Q: The starting design is a 63-residue minibinder against a DinB family protein.

Target sequence: MEVIIRHLNNAFNLTFDLVDSIKTDDLKLKLKDLPSNTIGEQLWCIIGARESYLKAIINEEWMGFSCSLDDVTFKNKILQSLKDSAENIHYFLNNTQLTETQIEFLLNLLEHEIQHHGQLIRYFYGNKLAFPKSWNNRYTV

Starting binder: HVSKEDMELFEIIARRFRRARREGRSRPLNAPDKDNPYNLFVILWFITMDRDLAMRLLKEIVQ

How does it sit on the target?

A: Every structure and binding change described here is a computational prediction, not an observation. In the binder's first helix, Asp6 pairs with target Arg6, and Arg16 with target Glu104 and Glu111. The loop that follows meets target Trp62 and His112. The second helix lays Val42, Ile43, Trp45 and Phe46 across a surface that includes target Ile114, Gly118 and Tyr139. This design is the first incumbent, the best so far, against which a mutant is judged.

Q: What happens with Phe46Leu?

A: Binder Phe46 nestles among target His7, Asn10, Ala11, Leu14, Ile114, Arg138 and Tyr139, and its backbone hydrogen-bonds to Arg138. The mutant scores far below the incumbent and cannot be placed reliably on the target. Leucine is still hydrophobic, so the pocket probably depends on the shape of a flat ring.

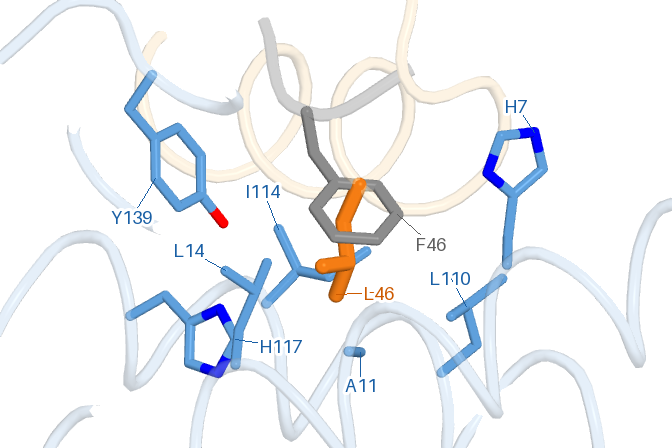
Phe46Leu is shown with the old side chain gray, the new one orange and target residues blue, including His7, Leu14, Ile114 and Tyr139. In every panel, a dashed line is a polar contact in that particular model; only those that persist from model to model count as bonds in the text.

Q: And Arg27Phe, in the loop?

A: Binder Arg27 has no lasting contact with the target. This mutant scores far above the incumbent and replaces it. Phe27 rests against target Glu111, binder Pro28 gains target Glu111 and Gln115, and binder Trp45 reaches target Val141, though binder Pro32 leaves target His112. The ring may help seat the loop against the target helix.

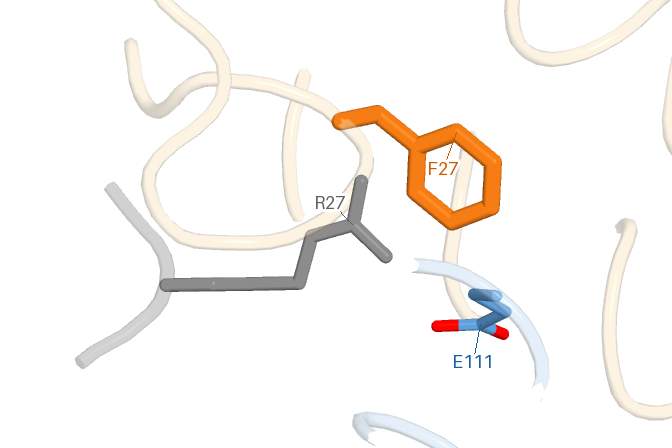
Arg27Phe is shown beside target Glu111.

Q: With Phe27 in place, what does Asp33Asn do?

A: Asp33, also in the binder loop, has no steady partner on the target. The mutant scores above the incumbent, so Asn33 is carried forward too. It lies against target Gln115 and Gln119, while binder Ala31 gains target Gln115 and binder Pro32 gains target His116. Farther off, binder Ile47 meets target His7 and binder Leu9 loses target Val3. Removing the charge while keeping the size plausibly lets the loop lie closer, since a neutral amide is easier to shield from water.

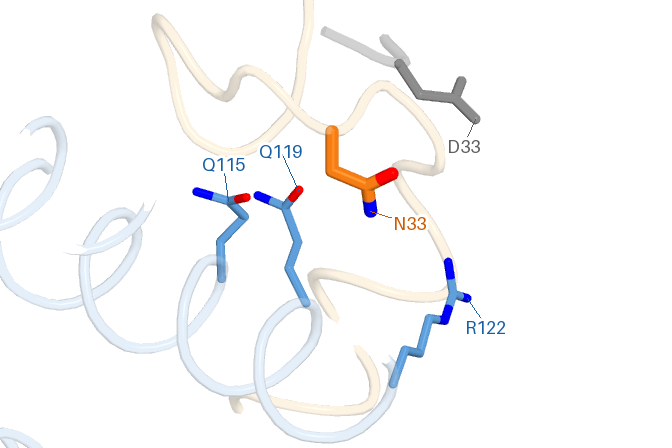
Asp33Asn is shown with target Gln115, Gln119 and Arg122.

Q: How does Arg19Lys fare?

A: In the incumbent, Arg19 of the first helix forms a salt bridge with target Glu104. The mutant scores about the same and is not kept. Lysine retains the charge but holds no consistent contact, which suggests that this bridge adds little.

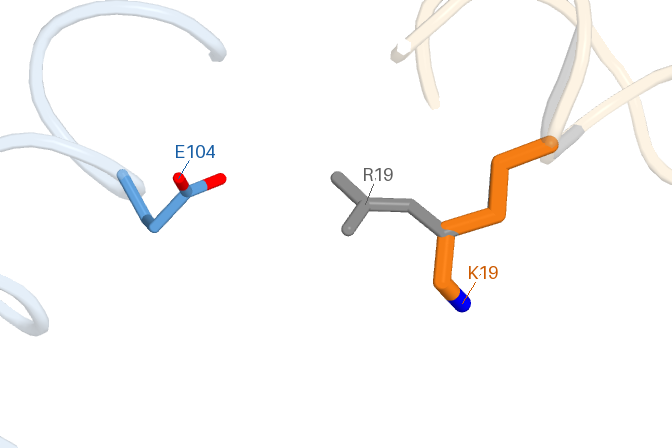
Arg19Lys is shown near target Glu104.

Q: What about Asn30Ser?

A: Asn30, in the binder loop, only grazes target Tyr53, Trp62 and His112. The mutant scores roughly level with the incumbent, which stays. Serine still brushes Tyr53 and His112, while binder Asn33 loses target Gln115. A small polar residue seems sufficient here.

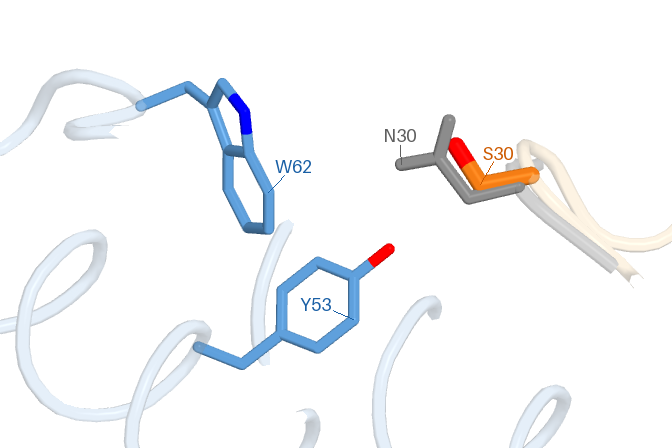
Asn30Ser is shown with target Tyr53 and Trp62.

Q: What comes of Ile43Arg, in the second helix?

A: Binder Ile43 presses against target Glu111 and Ile114. The substitution scores far below the incumbent, and no trustworthy bound arrangement emerges. Although arginine could in principle pair with the glutamate, its long, charged side chain probably fits poorly where a compact hydrophobic one covers Ile114.

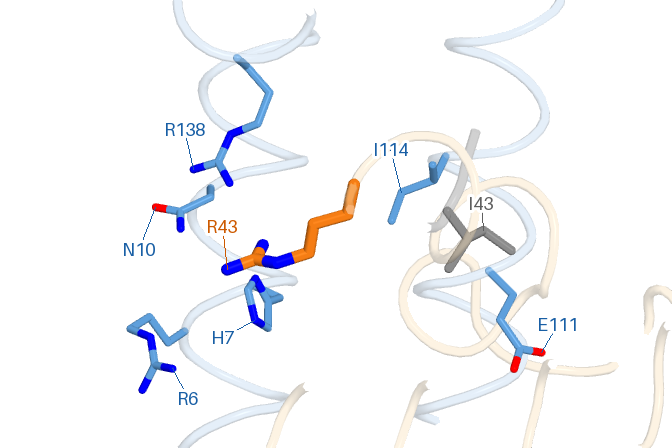
Ile43Arg is shown among target residues including His7, Glu111, Ile114 and Arg138.

Q: And Arg16Tyr?

A: Binder Arg16 forms salt bridges with target Glu104 and Glu111, lies along Leu107 and hydrogen-bonds to Asn108. Tyrosine scores far below the incumbent, leaving the binder's placement uncertain. The likely cause is the loss of a positive charge that suits this acidic patch.

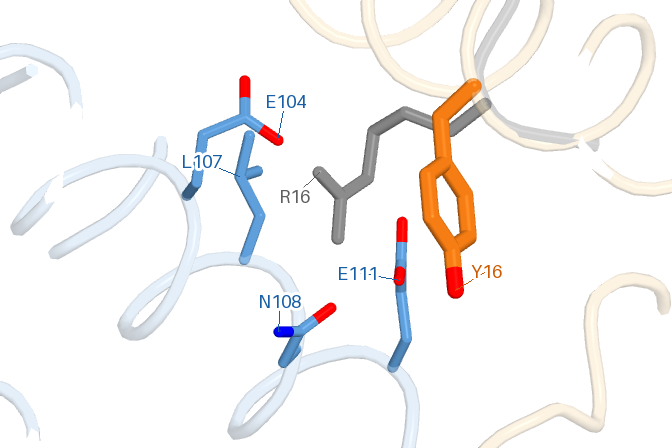
Arg16Tyr is shown with target Glu104, Leu107, Asn108 and Glu111.

Q: What does Arg19Gln give?

A: It replaces the binder arginine whose only steady partner is target Glu104. The result is essentially a tie, and Arg19 stays. Glutamine makes no stable contact, so, taken with lysine, it implies that neither the bridge nor the charge matters much at this position.

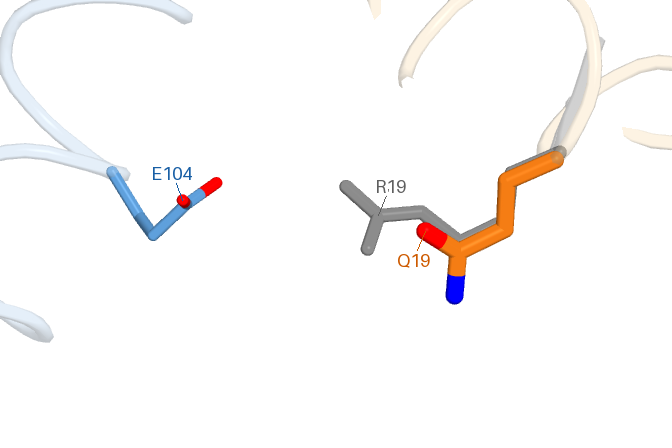
Arg19Gln is shown near target Glu104.

Q: How about Phe46His?

A: Binder Phe46 fills the pocket between target His7, Leu14, Ile114 and Tyr139. Histidine scores on a par with the incumbent and is not adopted. It keeps most of the pocket contacts, loses Leu14, and adds hydrogen bonds to Tyr139 and the backbone of His7. Elsewhere, binder Leu9 gains target Val3 and His7, and binder Asn33 loses target Gln115. Set beside leucine, this suggests that an aromatic ring matters more than hydrophobicity alone.

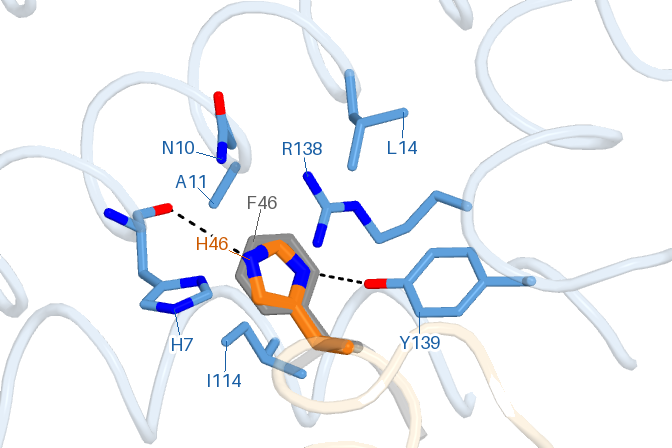
Phe46His is shown among target residues including His7, Leu14, Ile114 and Tyr139.

Q: What is the effect of Pro28Lys?

A: Pro28, in the binder loop, sits against target Glu111, His112 and Gln115. The mutant scores far below the incumbent, with no dependable model of the complex. Proline restricts the backbone and offers a compact surface, and a flexible lysine probably supplies neither benefit.

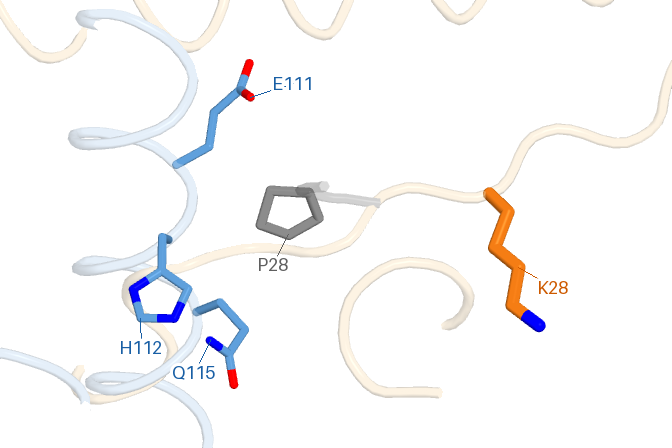
Pro28Lys is shown with target Glu111, His112 and Gln115.

Q: And Ile12Val, in the first helix?

A: Binder Ile12 makes only glancing contact with target Leu107. Valine scores about even, leaving the incumbent in place. It skims the same leucine, so the missing methyl group apparently contributes little.

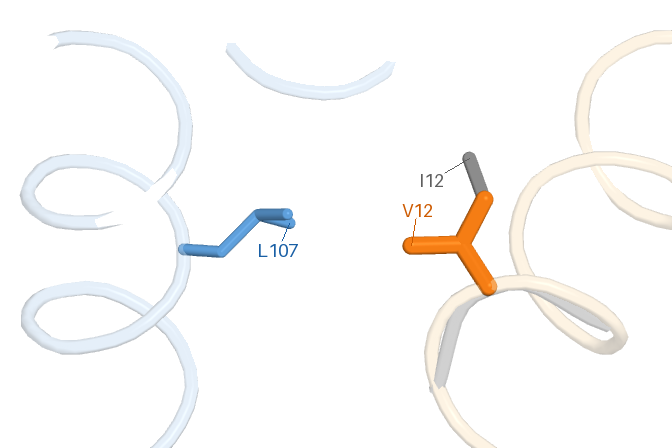
Ile12Val is shown beside target Leu107.

Q: Where does Arg16Val land?

A: Binder Arg16 spans target Glu104 and Glu111 and also engages Leu107 and Asn108. This mutant scores far below the incumbent. Valine touches Glu104 and Leu107 but cannot form the polar links. The binder shifts, its Asp6 losing target Arg6 and His7 while its Glu5 takes over the pairing with Arg6. The arginine may therefore help hold the first helix in register.

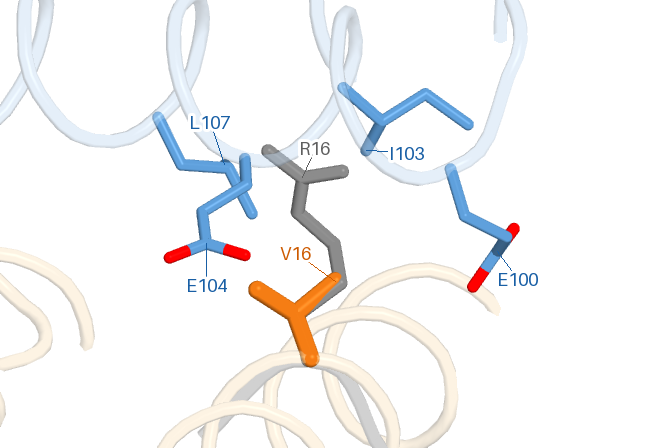
Arg16Val is shown with target Glu100, Ile103, Glu104 and Leu107.

Q: What about Arg16Met?

A: The same arginine, bridging the target glutamates, gives way to a long, neutral side chain. The mutant scores far below the incumbent. Methionine reaches target Leu107 and Glu111, but without the salt bridges or the bond to Asn108. Binder Asp6 also loses its bridge to target Arg6, and binder Asn33 loses target Gln115 and Gln119. Like tyrosine and valine, methionine points to a need for arginine's charged, hydrogen-bonding tip.

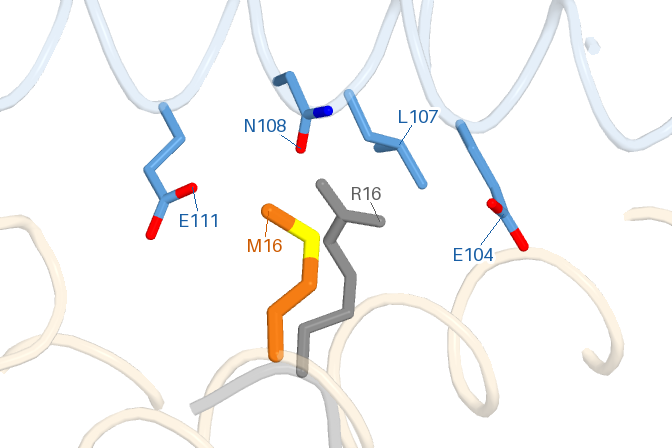
Arg16Met is shown with target Glu104, Leu107, Asn108 and Glu111.

Q: How does Asn30Ile do?

A: Binder Asn30 lightly touches target Tyr53, Trp62 and His112. Isoleucine scores far below the incumbent, and the binder has no convincing position on the target. Such faint contacts do not explain the drop. Since serine is tolerated, a bulkier, branched, nonpolar residue may disturb the loop's shape.

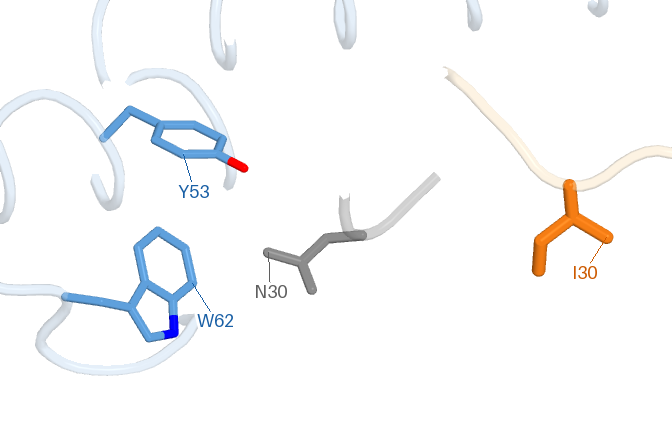
Asn30Ile is shown with target Tyr53 and Trp62.

Q: And Ile12Met?

A: Binder Ile12 just reaches target Leu107. The mutant scores much like the incumbent and is set aside. Methionine extends toward target Ile4 and Ile103 as well, but every contact stays faint, as might be expected at the rim of an interface.

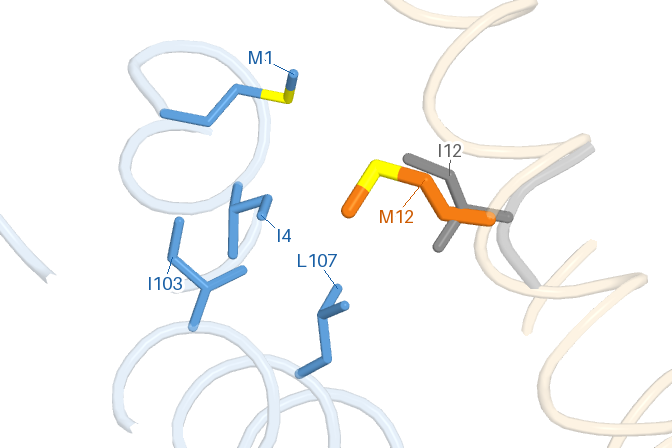
Ile12Met is shown with target Met1, Ile4, Ile103 and Leu107.

Q: What happens with Phe10Ile?

A: Phe10, in the binder's first helix, makes no sustained contact with the target. The mutant scores above the incumbent and takes its place. Ile10 does not engage the target either, though neighbouring Leu9 regains target Val3. The contacts leave the gain largely unexplained; a subtle change in how the helix sits is one possibility.

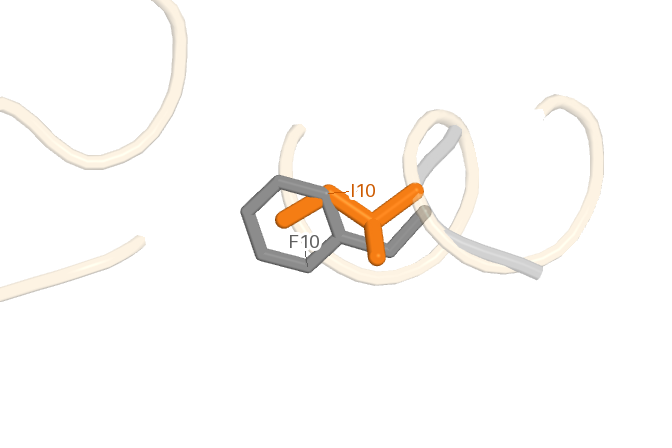
Phe10Ile is shown, with no target residue close enough to draw.

Q: On that background, what does Phe27Asn do?

A: Binder Phe27 leans on target Glu111. Asparagine scores below the incumbent, so Phe27 stays. Asn27 finds no steady partner, binder Pro28 loses target Glu111 and Gln115, and binder Ala31 loses Gln115 too. With both arginine and asparagine trailing phenylalanine, a large nonpolar side chain here seems to support the surrounding loop.

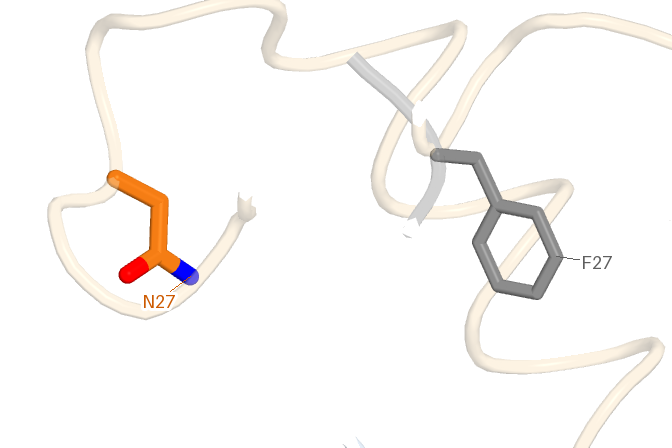
Phe27Asn is shown, with no target residue close enough to draw.

Q: And Met49Gly?

A: Binder Met49, just beyond the second helix, lies against target Arg138. The mutant scores about the same, and the incumbent is retained. Glycine hardly reaches Arg138, and binder Val42 loses target Tyr139, so these contacts appear dispensable.

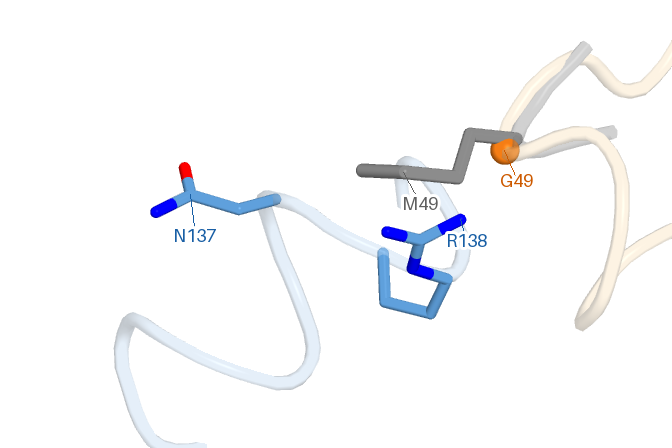
Met49Gly is shown with target Asn137 and Arg138.

Q: Which design ranks highest overall?

A: Phe10Ile+Arg27Phe+Asp33Asn, which scores far above the start and has a confidently predicted interface.

Its sequence: HVSKEDMELIEIIARRFRRARREGRSFPLNAPNKDNPYNLFVILWFITMDRDLAMRLLKEIVQ

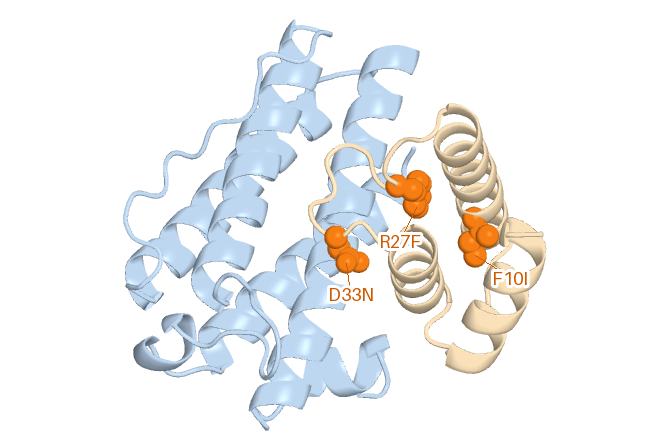
The whole final complex is shown with the target pale blue, the binder pale orange, and binder Ile10, Phe27 and Asn33 as orange spheres.

Q: What does this target want from a binder?

A: The predictions favor arginine at binder position 16, facing target Glu104 and Glu111; a compact hydrophobic residue at 43, against target Ile114; and an aromatic ring, phenylalanine or histidine, at 46, in the pocket by target His7 and Tyr139. In the binder loop they favor phenylalanine at 27, proline at 28 and neutral asparagine at 33, laid along the target helix from Glu111 to Gln119, with a small polar residue at 30. Isoleucine at binder position 10 improves predicted binding, apparently indirectly, while 12, 19 and 49 tolerate the substitutions tried.

They disfavor neutral replacements at binder position 16, arginine or asparagine at 27, lysine at 28, isoleucine at 30, aspartate at 33, arginine at 43 and leucine at 46. A nearby glutamate is not reason enough to add a positive charge: target Glu111 pairs with binder Arg16, yet its neighbours at binder positions 27, 28 and 43 all score higher with their nonpolar residues than with the basic ones tried.